Nanobody substitutions against bacterial ribonuclease VapC

Target, VapC: MIVVDTNTIAYLYLNSEKSAQAERLLQHEPHWLAPTLWKSEFRNVLALYLRKNLLTLDDALRIVRQAEALLQQNEYEVSSVQVLQLVAASDCSAYDCEFVALAKLRHIPLITADRKVLQAFPGIARSIEDFLG

Starting nanobody (VHH): EVQLVESGGRLVRTGGSLRLSCAASGLTSGGYIMSWFRQAPGKEREVVADILSGGGITWHADFVKGRFTISRDNAKNTVYLQMNSLKPEDTAVYYCARLEISSFSAETHWGQGTQVTVSS

The site is mostly helical. The binder's CDR1 lies by target loop residue Asn15. CDR2 meets target Leu12, Tyr13, Glu23 and the helix bearing Arg62, Arg65 and Gln66, while CDR3 reaches target Leu14, Asn15, Tyr49 and Leu55. Numbering is sequential along each chain, following no antibody scheme.

All structures and binding effects here are model predictions, untested by experiment. Each candidate is made from, and compared with, the best design so far, called the incumbent.

1. Q: Binder Gly31, in CDR1, only grazes target Tyr11, Leu12, Tyr13, Asn15, Ser19 and Glu23. Does p.Gly31Val sacrifice predicted binding strength?

A: No, predicted strength improves, and this becomes the incumbent. Val31 rests against all of those residues except Tyr11, and its backbone takes over from binder Gly30 in hydrogen bonding to target Asn15. A nonpolar side chain probably fills space that glycine leaves empty.

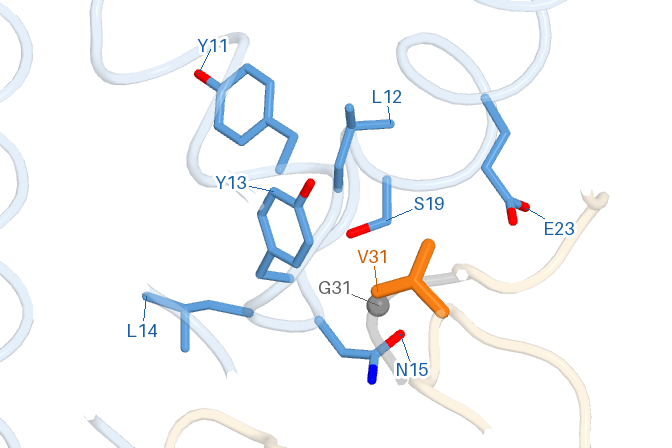
Binder p.Gly31Val beside target Leu12, Tyr13, Asn15 and Glu23, with the old residue gray, the new orange and target residues blue. In every panel, a dashed line is a polar contact in that particular model; the text counts only contacts that most of the models share.

2. Q: Binder Gly30, in CDR1, lightly brushes target Asn15 and Glu23. Does p.Gly30Ser hurt predicted binding?

A: Yes, it is predicted to hurt badly, so the incumbent stays. The model cannot place this candidate reliably, leaving no contacts to explain the loss.

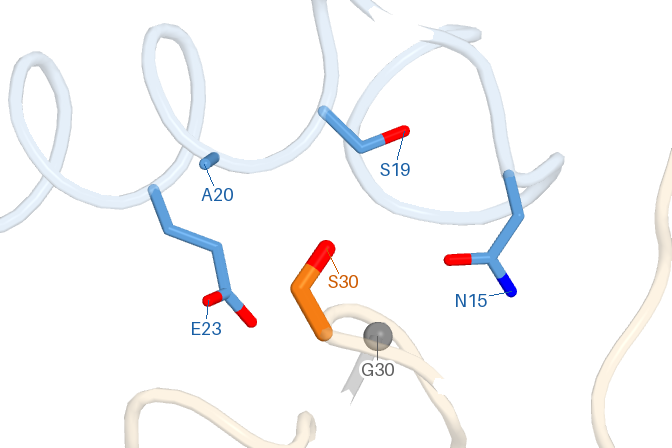
Binder p.Gly30Ser with target Asn15, Ser19, Ala20 and Glu23.

3. Q: Binder Val31 lies against target Leu12, Tyr13, Asn15, Ser19 and Glu23. Is p.Val31Thr expected to keep, gain or lose binding?

A: It is likely to lose a great deal, and valine stays. No dependable bound arrangement emerges. Threonine resembles valine in shape but swaps a methyl for a hydroxyl, which may be costly to bury beside target Leu12 and Tyr13.

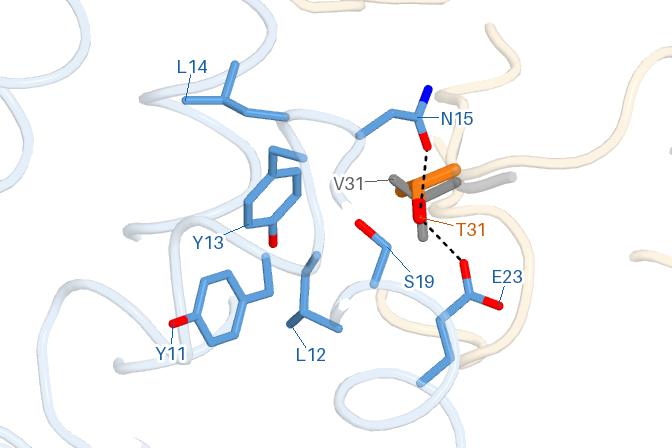
Binder p.Val31Thr with target Leu12, Tyr13, Asn15 and Ser19.

4. Q: Binder Ile101, in CDR3, nestles among target Leu14, Tyr49, Leu55 and Ile63, its backbone hydrogen bonded to target Asn15. Would p.Ile101Val hurt the modelled grip?

A: No, the modelled grip improves, and Val101 joins Val31 in the incumbent. It gives up Ile63 but keeps the other contacts, including the backbone bonds. The shorter branch may fit more comfortably, though the contacts alone do not explain the gain.

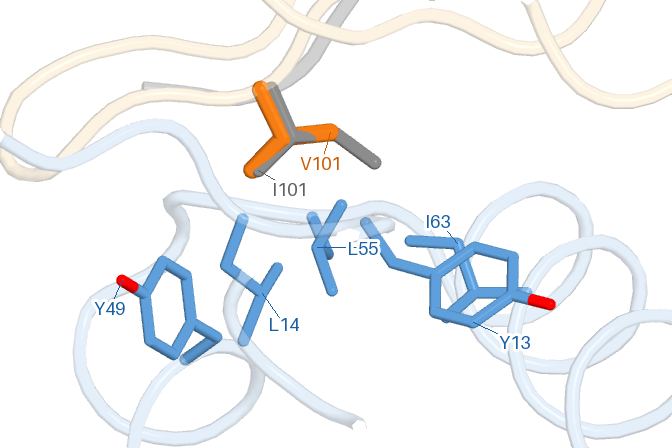
Binder p.Ile101Val with target Leu14, Tyr49, Leu55 and Ile63.

5. Q: Binder Ser35, in CDR1, hydrogen bonds to target Arg62. Is p.Ser35Tyr predicted to be a stronger binder?

A: No, it is predicted to bind about as well, and serine stays. Tyr35 leans against Arg62 in place of the hydrogen bond, binder Leu99 loses contact with that arginine, and binder Asp50 switches from packing to hydrogen bonding with target Gln66. These exchanges plausibly cancel.

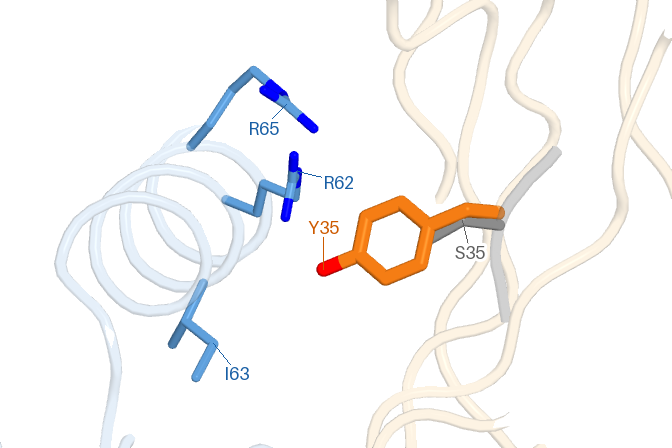
Binder p.Ser35Tyr with target Arg62, Ile63 and Arg65.

6. Q: Binder Val31 covers target Leu12, Tyr13, Asn15, Ser19 and Glu23. Does p.Val31Leu sacrifice computed binding strength?

A: No, computed strength is preserved, and the incumbent stands. Leu31 packs against only Leu12 and Glu23 but retains the backbone bond to Asn15. Binder Ser53 loses its hydrogen bond to target Glu23, while others form to target Gln27, Arg62 and Gln66. A larger nonpolar residue seems to be accommodated through compensating shifts.

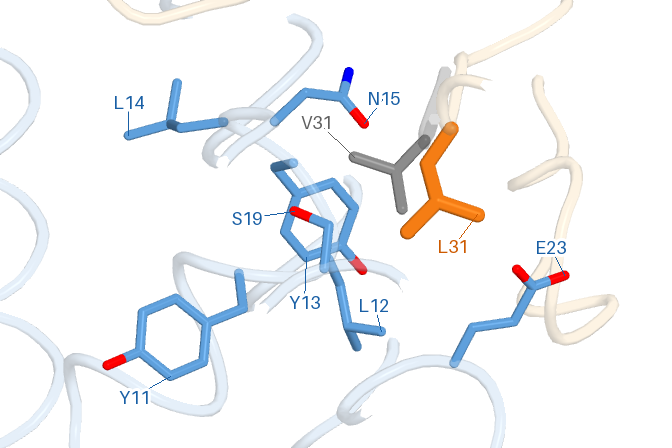
Binder p.Val31Leu with target Leu12, Tyr13, Asn15 and Glu23.

7. Q: Binder Ile57, in CDR2, touches target Ala69 and Leu70 and makes a backbone hydrogen bond to target Gln66. Does p.Ile57Val hurt predicted binding?

A: No, it is predicted to help, and Val57 is carried forward. The same contacts persist, so they offer no explanation. Perhaps the smaller side chain sits more easily against this helix.

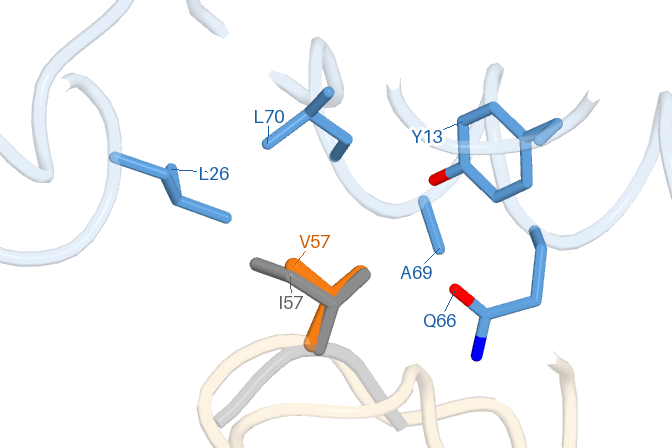
Binder p.Ile57Val with target Gln66, Ala69 and Leu70.

8. Q: Binder Gly30 still skims target Asn15 and Glu23, in an incumbent that now includes Val57 and Val101. Is p.Gly30Ser expected to keep, gain or lose binding here?

A: It is likely to keep it, and glycine stays. Ser30 makes the same faint contacts and appears to add nothing. The contrast with candidate 2 suggests that its effect depends on the rest of the binder, or that the prediction is unsteady here.

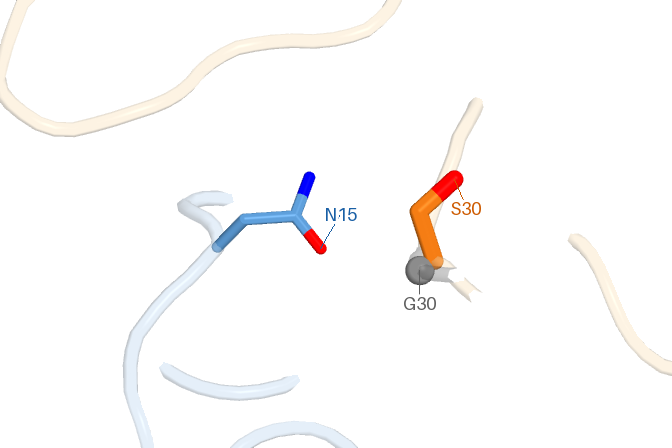
Binder p.Gly30Ser with target Asn15.

9. Q: Binder Ile33, in CDR1, sits against target Tyr13, Ile63 and Gln66. Would p.Ile33Gln hurt the modelled grip?

A: Yes, modelled binding weakens sharply, and isoleucine stays. Gln33 keeps those neighbours and even hydrogen bonds to the backbone of target Arg62, while binder Asp50 and Val57 shift their packing. The new bond probably cannot repay the cost of stripping water from an amide in a largely nonpolar spot.

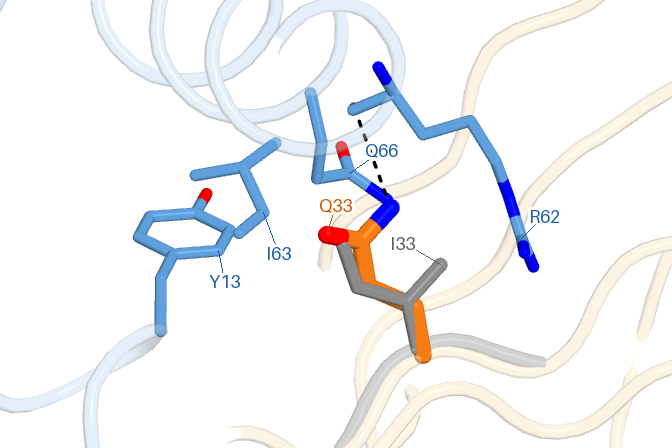
Binder p.Ile33Gln with target Tyr13, Arg62, Ile63 and Gln66.

10. Q: Binder Thr108, in CDR3, just reaches target Asp59 and Arg62. Is p.Thr108His predicted to be a stronger binder?

A: No, predicted binding is about the same, and threonine stays. His108 packs against Asp59 and hydrogen bonds to it. At the edge of the interface, that bond may merely replace one to water.

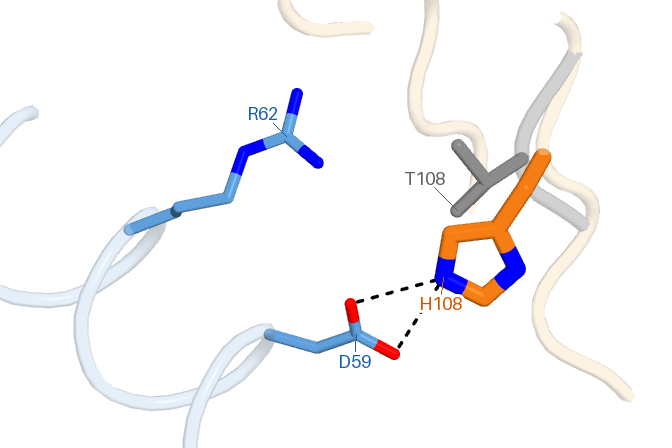
Binder p.Thr108His with target Asp59 and Arg62.

11. Q: Binder Phe104, in CDR3, has only glancing contact with target Leu54. Does p.Phe104Trp sacrifice predicted binding strength?

A: No, predicted strength holds, and the incumbent is retained. Trp104 engages Leu54 just as faintly, so the larger ring probably buries little extra surface.

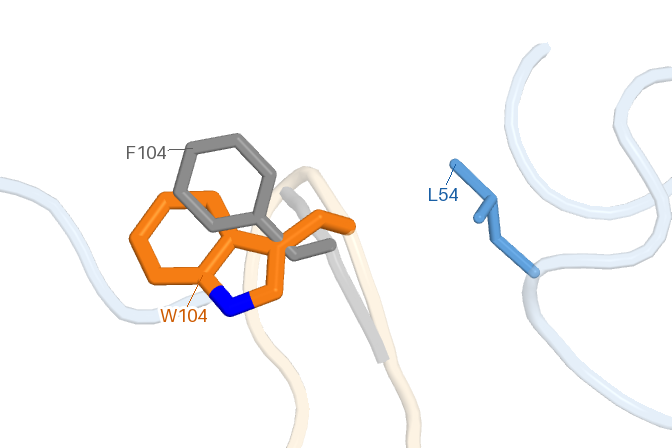
Binder p.Phe104Trp with target Leu54.

12. Q: Binder Val101 fits against target Leu14, Tyr49 and Leu55, with backbone hydrogen bonds to target Asn15. Does p.Val101Tyr hurt computed binding?

A: Yes, computed binding suffers greatly, and valine stays. Tyr101 meets target Leu55 and Ile63 but loses Leu14 and Tyr49. Its backbone still bonds to Asn15, though the backbone-to-backbone bond is gone. The ring is probably too bulky to let the loop seat properly.

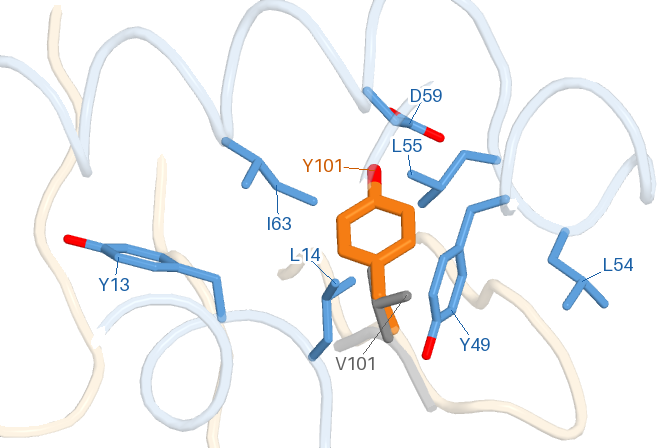
Binder p.Val101Tyr with target Leu14, Tyr49, Leu55 and Ile63.

13. Q: Binder Leu99, in CDR3, rests on target Asp59, Arg62 and Ile63. Is p.Leu99Glu expected to keep, gain or lose binding?

A: A large loss is expected, and leucine stays. The model finds no trustworthy placement, so any reason is tentative. Although Arg62 offers an opposite charge, glutamate might be repelled by Asp59 and poorly suited to nonpolar Ile63.

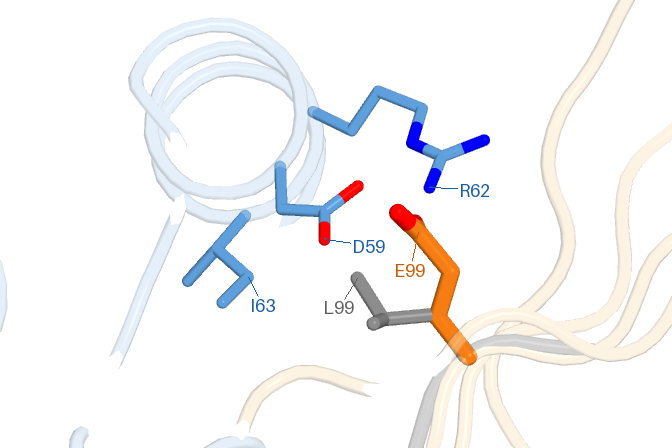
Binder p.Leu99Glu laid onto the earlier design's pose, with target Asp59, Arg62 and Ile63.

14. Q: Binder Val31 still contacts target Leu12, Tyr13, Asn15, Ser19 and Glu23. With Val57 and Val101 present, would p.Val31Gly hurt the modelled grip?

A: Yes, the modelled grip is far weaker, and valine stays. Gly31 scarcely reaches the patch and loses the backbone bond to Asn15. Binder Asp50 gains a salt bridge with target Arg62, apparently too little to offset the lost packing.

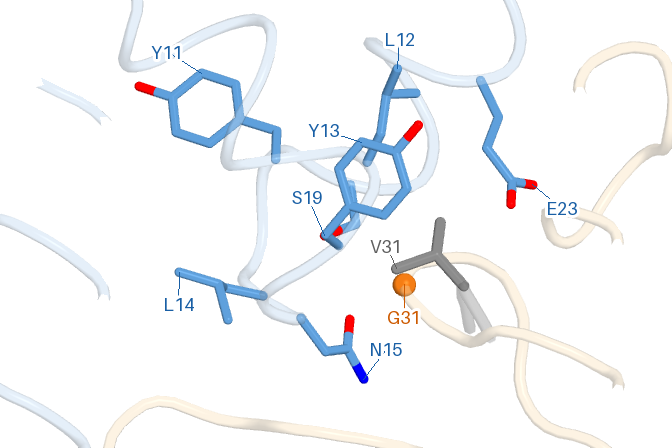
Binder p.Val31Gly with target Leu12, Tyr13, Asn15 and Glu23.

15. Q: Binder Ser102, in CDR3, brushes target Asn15 and Tyr49. Is p.Ser102Thr predicted to be a stronger binder?

A: No, it is expected to bind about as well, and serine stays. Thr102 touches the same residues just as lightly, so its added methyl probably finds little to press against.

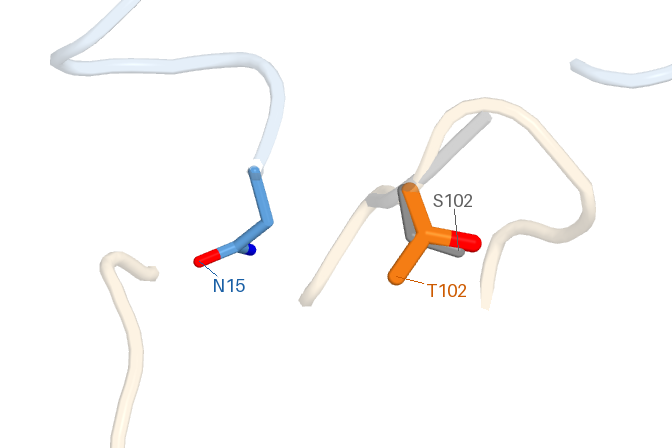
Binder p.Ser102Thr with target Asn15.

The best design overall is candidate 7, carrying p.Gly31Val + p.Ile57Val + p.Ile101Val. It is predicted to bind far better than the start, with a confidently modelled interface.

Final sequence: EVQLVESGGRLVRTGGSLRLSCAASGLTSGVYIMSWFRQAPGKEREVVADILSGGGVTWHADFVKGRFTISRDNAKNTVYLQMNSLKPEDTAVYYCARLEVSSFSAETHWGQGTQVTVSS

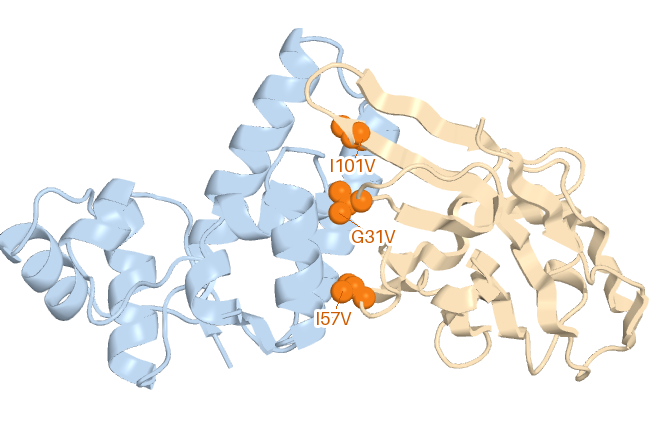
The whole final complex, with the target pale blue, the binder pale orange and side chains that differ from the start as orange spheres.

Against VapC, the predictions favor nonpolar side chains of well-matched size. On the binder, these are Val31 against target Leu12 and Tyr13 (leucine is tolerated), Ile33 against Tyr13 and Ile63, and Leu99 against Asp59, Arg62 and Ile63. Valine is favored over isoleucine at binder position 57, facing target Ala69 and Leu70, and at 101, facing target Leu14, Tyr49 and Leu55. Backbone hydrogen bonds tie binder positions 31 and 101 to target Asn15, and 57 to target Gln66.

Several binder residues that were never varied complete the modelled interface. Phe37 and Trp59 lay aromatic rings against target Arg62 and Arg65, Leu52 covers target Leu12 and Tyr13, and Asp50 and Ser53 hydrogen bond to target Gln66 and Glu23, respectively.

The predictions disfavor glycine or threonine at binder position 31, glutamine at 33, glutamate at 99 and tyrosine at 101, and glycine is safer than serine at 30. The larger residues tried at 35, 102, 104 and 108 bring no clear predicted gain. Overall, they favor preserving snug nonpolar packing over trading it for an extra polar contact.